# Tuning a Minibinder Against a RelE/ParE Family Toxin

The target is a RelE/ParE family toxin from a type II toxin-antitoxin system of Ectothiorhodospiraceae. Its binding site is mostly helical, mixing nonpolar and charged side chains, with loops alongside.

Target sequence: MRYTPWKVRVVPLAEKEIRALPPDLQARYLRLVDVIQDHGPGVLGMPHARQVEGKIWELRLKGRDGIARALYVCAASREVVVLHAFVKKSQKTPRRAIDTARKRWEEYL

Starting binder, 81 residues in three helices: DKAIQNRLKSAILAIMKAYRELREKAINRGVTDPVVLGLLATIPVLLDKAIDYFGKRDFKNTEKVIKTLRALIKELRRRLA

Co-folded model of the target and the binder:
């Protein structure tokens, strides 16, 4: 049985946003990326990942320094594209963040 | 500072990628060499340590573990060449 790894791509603006997160939240991100690359995003369940609208999903980054979200799309060919990352101030993902991710996905294509 | 953090994050990601490729190679070849199996078991433990130090802002120890990881990746690659 052959294992086929997933790729995680990060659009340039999202990479900048991830670099701005506190190191503890970046460490959480690195651990989830490792899991995605080995097993695909589907092995992540609540509370680590959930669908927020259409093709857009979110990773929950929870650590000592607070909570952040990373919005992504599962593209064809076993690829996750990370589109937007931000520090979360409330339970609900803002419409503004979803719109940002959607626009970046359209530009990425 | 941010430049150091970015360099260390990038190094961890590169090591994760290299390890995954070499692990797949070893599995596909059915390798039983105890040294290779030991490296495959040790590298993830040290990767976890590097990520933990990084999250705690202990960048000196992050870099020290990364240097060790690079040496282990080099040896693993050599044995699987």
């Amino acid at each position: 049985m052959r294992y086929t790894p997933w790729k995680v791509r990060v659009v340039p603006l999202a990479e900048k946003e991830i670099r701005a997160l506190p190191p503890d939240l970046q460490a959480r991100y690195l651990r989830l990326v490792d899991v995605i690359q080995d097993h695909g995003p589907g092995v992540l369940g609540m509370p680590h990942a959930r669908q927020v609208e259409g093709k857009i999903w979110e990773l929950r980054l929870k650590g000592r320094d607070g909570i952040a979200r990373a919005l992504y799309v599962c593209a064809a060919s076993r690829e996750v594209v990370v589109l937007h990352a931000f520090v979360k101030k409330s339970q609900k993902t803002p419409r503004r963040a979803i719109d940002t991710a959607r626009k970046r996905w359209e530009e990425y294509l | 500072d941010k430049a150091i953090q970015n360099r260390l994050k990038s190094a961890i990601l590169a090591i994760m990628k290299a390890y995954r490729e070499l692990r797949e190679k070893a599995i596909n070849r059915g390798v039983t060499d105890p040294v290779v199996l030991g490296l495959l078991a040790t590298i993830p433990v040290l990767l976890d340590k590097a990520i933990d130090y990084f999250g705690k802002r202990d960048f000196k120890n992050t870099e020290k573990v990364i240097k060790t990881l690079r040496a282990l990746i080099k040896e693993l690659r050599r044995r699987l060449a």

All structures and changes in binding described here are predicted, not measured. Each step makes substitutions in the current lead, the best binder so far.

## Step 1

Problem: Is predicted binding gained or reduced with N6Y+G55M?

Solution: Sharply reduced. Binder N6, on helix 1, rests against target R19, while binder G55, on helix 2, skirts target P23, D24 and A27. The variant cannot be placed reliably. Methionine may crowd a space that suits glycine, but neither substitution is tested alone.

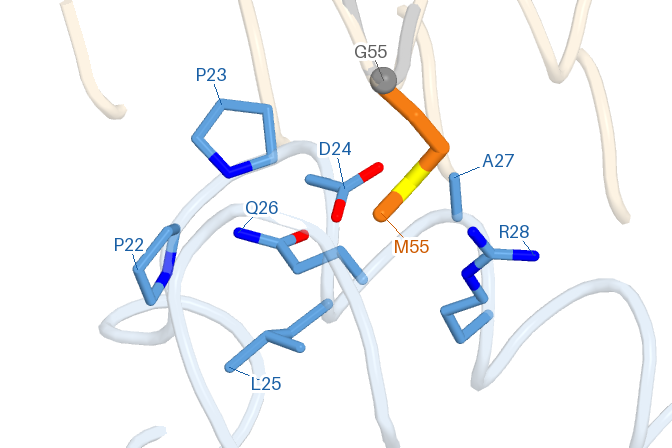
G55M overlaid on the earlier pose near target P23, D24 and A27, with the old residue gray, the new orange and the target blue. Only one of the repeated predictions is pictured each time, with dashes for its possible hydrogen bonds; the discussion ignores those that don't recur across predictions.

## Step 2

Problem: Is the Q5K+K9S variant predicted to bind more tightly than the current lead?

Solution: No, it is essentially unchanged. Binder S9 gives up lysine's salt bridge to target E15, while binder K5 adds a hydrogen bond to the backbone of target L21. The effects may cancel, or the bridge may matter little.

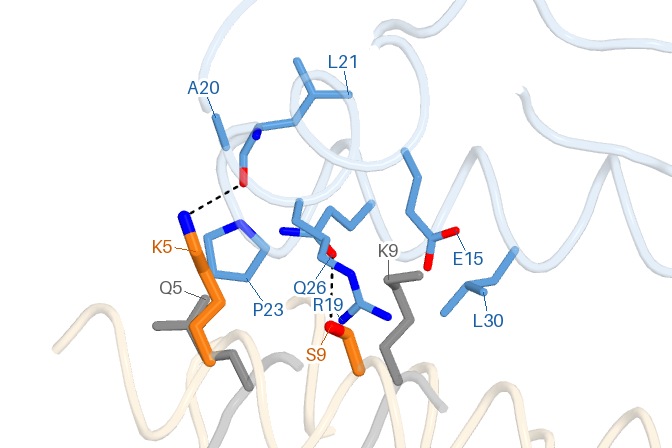
Q5K+K9S near target E15, L21 and P23.

## Step 3

Problem: Indicate whether I51E+G55Y raises, lowers or preserves modelled binding.

Solution: It lowers it greatly, leaving no trustworthy pose. Binder I51 lies against target A27 and R31. Glutamate may bury a charge there, and tyrosine may be too large to replace glycine.

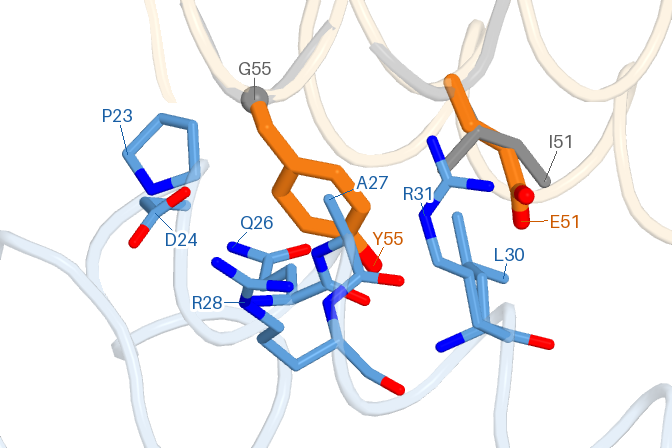
I51E+G55Y overlaid on the earlier pose near target P23, A27 and R31.

## Step 4

Problem: Is computed binding gained or reduced with K56D?

Solution: Greatly reduced, with no dependable pose. Binder K56, on helix 2, only grazes target R64. An acid near arginine would seem favorable, so the contacts do not explain this result.

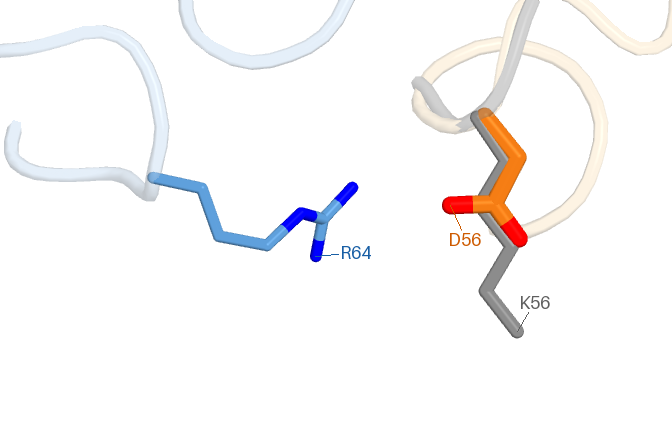
K56D overlaid on the earlier pose near target R64.

## Step 5

Problem: Is the I51F variant expected to bind more tightly than the current lead?

Solution: No, predicted binding is far weaker. Isoleucine's packing against target A27 and R31 gives way to an uncertain placement. The rigid ring may be hard to accommodate in this version of the interface.

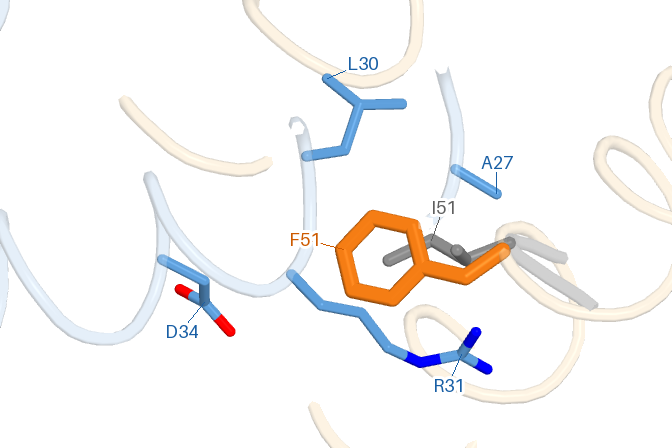
I51F near target A27, L30, R31 and D34.

## Step 6

Problem: Does E24H+R57L raise, lower or preserve predicted binding?

Solution: It lowers it. Binder H24 packs against target Y3 and hydrogen-bonds to its backbone, where glutamate hardly reached. Binder loop position 57 still touches target P23. These contacts leave the decline unexplained, and the starting design remains the current lead.

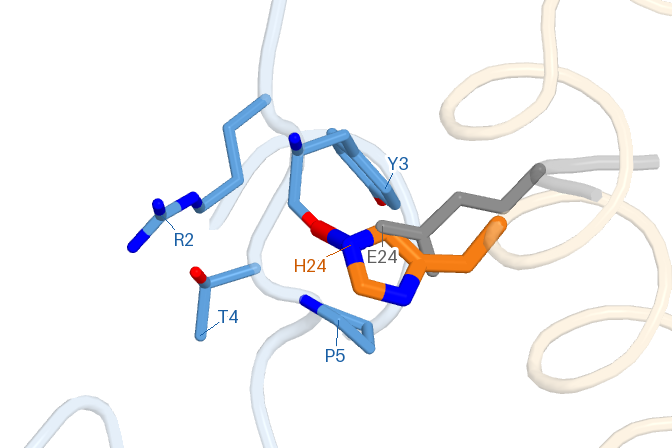
E24H near target Y3 and P5.

## Step 7

Problem: Is modelled binding gained or reduced with D48W+R70Q?

Solution: Gained, making this the current lead. On helix 2, binder D48 forms a salt bridge with target R31. Tryptophan instead lies against target R31 and D34, its ring NH able to supply the new hydrogen bond to D34. Helix 1 also gains packing with target Y3 and P5. Binder position 70 makes no lasting contact, so tryptophan is the likelier contributor, though it is not isolated.

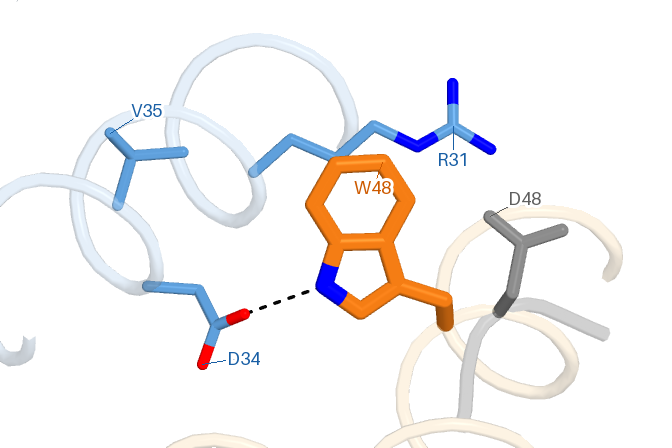
D48W near target R31, D34 and V35.

## Step 8

Problem: Is the L13E variant predicted to bind more tightly than the current lead?

Solution: No, far more weakly, with no reliable pose. Binder L13, on helix 1, meets target L30. Glutamate probably pays heavily for shedding water beside a leucine that cannot offset its charge.

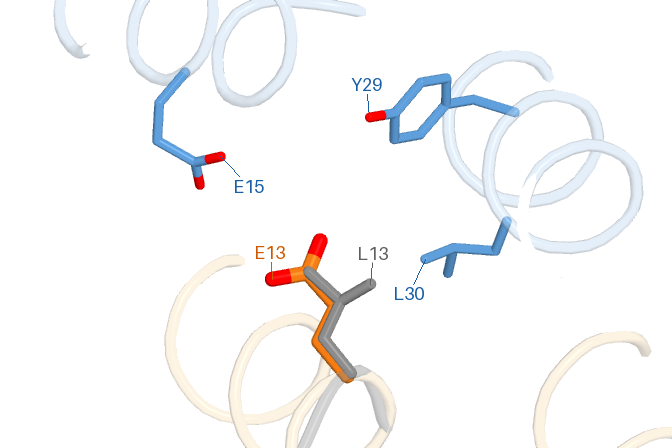
L13E overlaid on the earlier pose near target E15, Y29 and L30.

## Step 9

Problem: Indicate whether R20K+E24K raises, lowers or preserves computed binding.

Solution: It raises it, and both substitutions carry forward. Binder K20 keeps arginine's salt bridges to target D34 and D38, and binder K24 touches target Y3 and P5 as glutamate does. With contacts so similar, the benefit may come from making helix 1 more positive near the target's acidic patch.

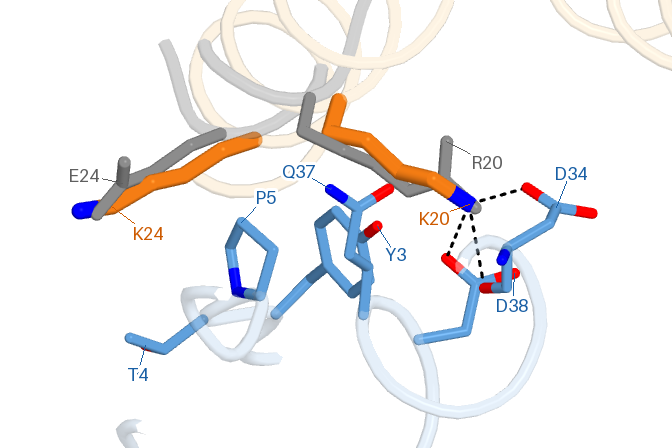
R20K+E24K near target Y3, P5, D34 and D38.

## Step 10

Problem: Is predicted binding gained or reduced with K20H+R23Y?

Solution: Severely reduced, and the binder adopts a different pose. Binder position 20 loses its salt bridges to target D34 and D38, and binder position 23 leaves target Y3. Histidine, shorter and mostly neutral, probably cannot replace lysine, though tyrosine may share the blame.

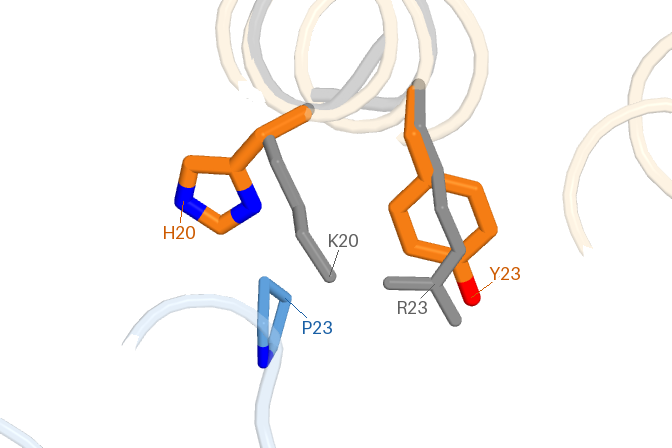
K20H+R23Y with target P23, the old binder overlaid on the new pose.

## Step 11

Problem: Is the M16I+R57G variant expected to bind more tightly than the current lead?

Solution: No, much more weakly, and its placement is uncertain. Binder M16 spans target V33, D34 and Q37, while binder R57 touches target P23 and pairs with target D65. Branched isoleucine may lack methionine's reach, and glycine removes the loop side chain altogether. Either could be responsible.

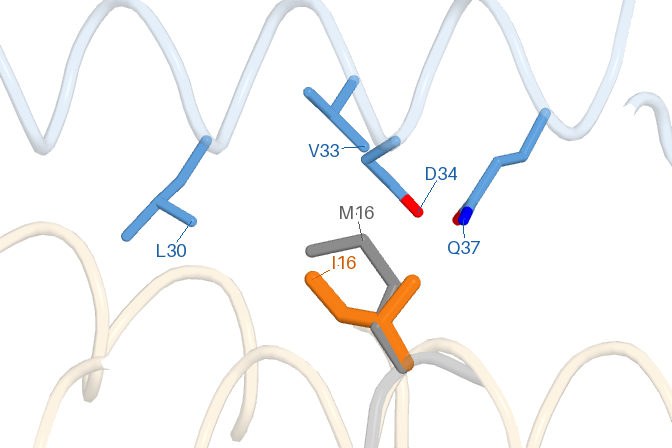
M16I overlaid on the earlier pose near target V33, D34 and Q37.

## Step 12

Problem: Does K9F raise, lower or preserve modelled binding?

Solution: It raises it, giving a new current lead. Binder K9 pairs with target E15 and touches target L30, whereas phenylalanine nestles among target I18, R19, Q26, Y29 and L30. Binder Q5 also gains hydrogen bonds to target L21 and Q26. This single substitution suggests that filling the largely nonpolar hollow outweighs the salt bridge.

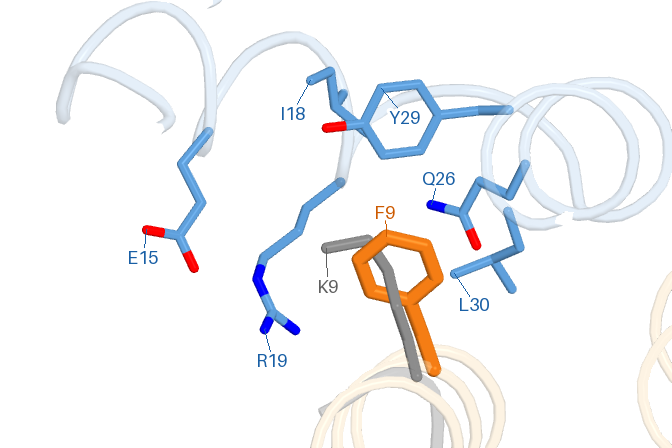
K9F among target E15, I18, R19, Q26, Y29 and L30.

## Step 13

Problem: Is computed binding gained or reduced with N6Q+I51F?

Solution: Neither; it is about the same, so the current lead stays. Binder Q6 maintains hydrogen bonding with target R19, and binder F51 trades target A27 for D34 while keeping L30 and R31. The contrast with step 5 suggests that the intervening substitutions, or N6Q, make the ring tolerable.

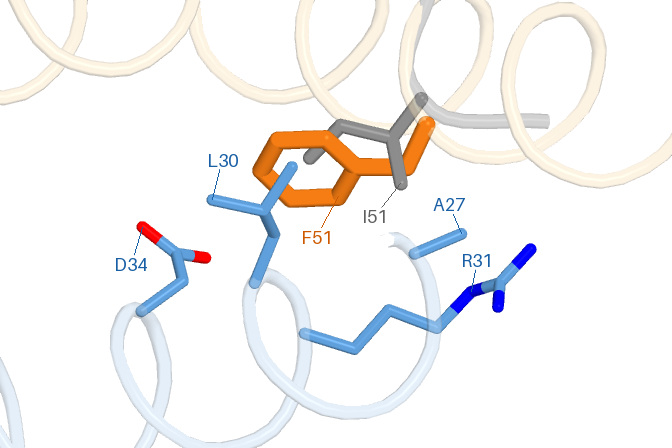
I51F beside target A27, L30, R31 and D34.

## Step 14

Problem: Is the L13F+F54N variant predicted to bind more tightly than the current lead?

Solution: No, far more weakly, without a credible pose. Binder L13 and F54 both meet target L30, and F54 also covers target P23 and Q26. Enlarging one may cause crowding, while making the other small and polar may strip away nonpolar contact.

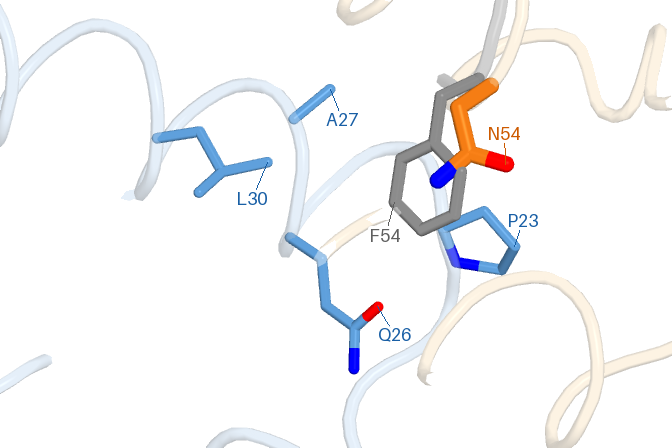
F54N overlaid on the earlier pose near target P23, Q26 and L30.

## Step 15

Problem: Indicate whether W48D+E63S raises, lowers or preserves predicted binding.

Solution: It roughly preserves it, and the pair is not kept. Binder D48 recovers its salt bridge to target R31 as binder D52 loses its own. Binder position 63 stays off the interface. Despite step 7, tryptophan appears dispensable in this setting.

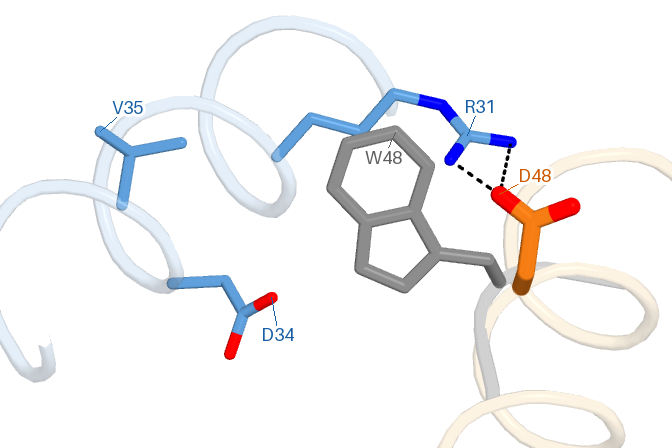
W48D near target R31, D34 and V35.

## Step 16

Problem: Is modelled binding gained or reduced with K2V+W48V?

Solution: Neither, and the current lead stands. Binder V2 loses lysine's hydrogen bond to the backbone of target R19. Binder V48 only brushes target R31 and cannot hydrogen-bond to target D34. The lost contacts apparently contribute little here.

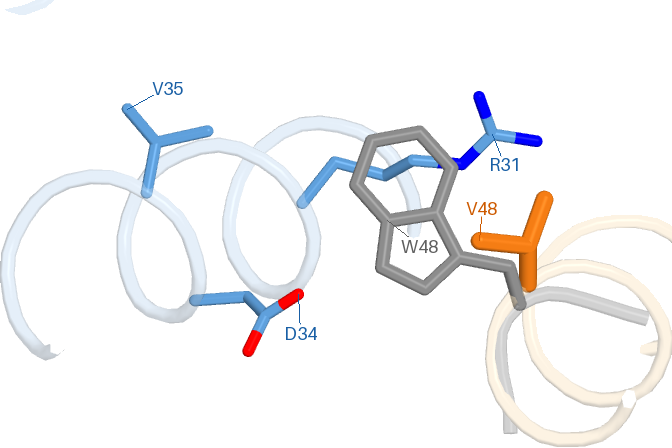
W48V near target R31, D34 and V35.

## Step 17

Problem: Is the F9L+F54L variant expected to bind more tightly than the current lead?

Solution: No, about equally, so it is not adopted. Binder L9 retains only target Q26 and L30 from the ring's contacts, and binder L54 draws back from target P23, Q26 and L30. Nonpolar character may matter more than aromaticity at these positions.

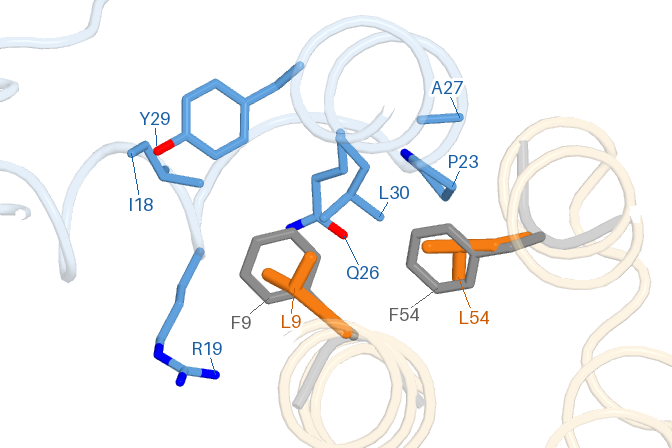
F9L+F54L near target I18, P23, Q26 and L30.

## Step 18

Problem: Does N6Q+F59V raise, lower or preserve computed binding?

Solution: It essentially preserves it, leaving the current lead in place. Binder Q6 again hydrogen-bonds to target R19, while binder V59, on helix 3, loses phenylalanine's contact with target P23. That loss is either minor or offset.

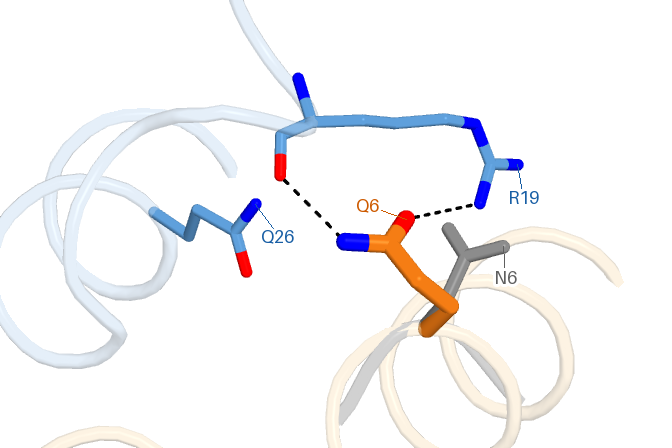
N6Q near target R19 and Q26.

## What the target wants

The best design carries D48W+R70Q, R20K+E24K and K9F, and is predicted to bind far better than the start.

Final sequence: DKAIQNRLFSAILAIMKAYKELRKKAINRGVTDPVVLGLLATIPVLLWKAIDYFGKRDFKNTEKVIKTLQALIKELRRRLA

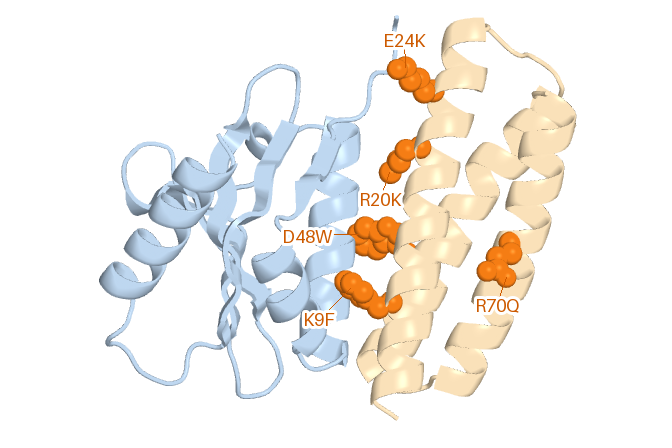
The final complex, with the target pale blue, the binder pale orange and side chains that differ from the start as orange spheres.

The predictions favor a nonpolar cluster around target L30, formed by binder F9, I12, L13, I51 and F54, with binder M16 alongside on target V33. Phenylalanine outperforms lysine at binder position 9, and leucines at 9 and 54 together serve about as well as the rings. They also favor a long, positive side chain at binder position 20, facing target D34 and D38, accompanied by lysine at 24. Binder positions 2, 6, 48 and 59 appear more forgiving in the final design.

The predictions argue against an acid at binder position 13 or 56, and for caution with a ring at 51. Less certainly, because the evidence comes from paired substitutions, they discourage bulk at binder position 55, charge at 51, a small polar residue at 54, and replacing binder M16 or R57.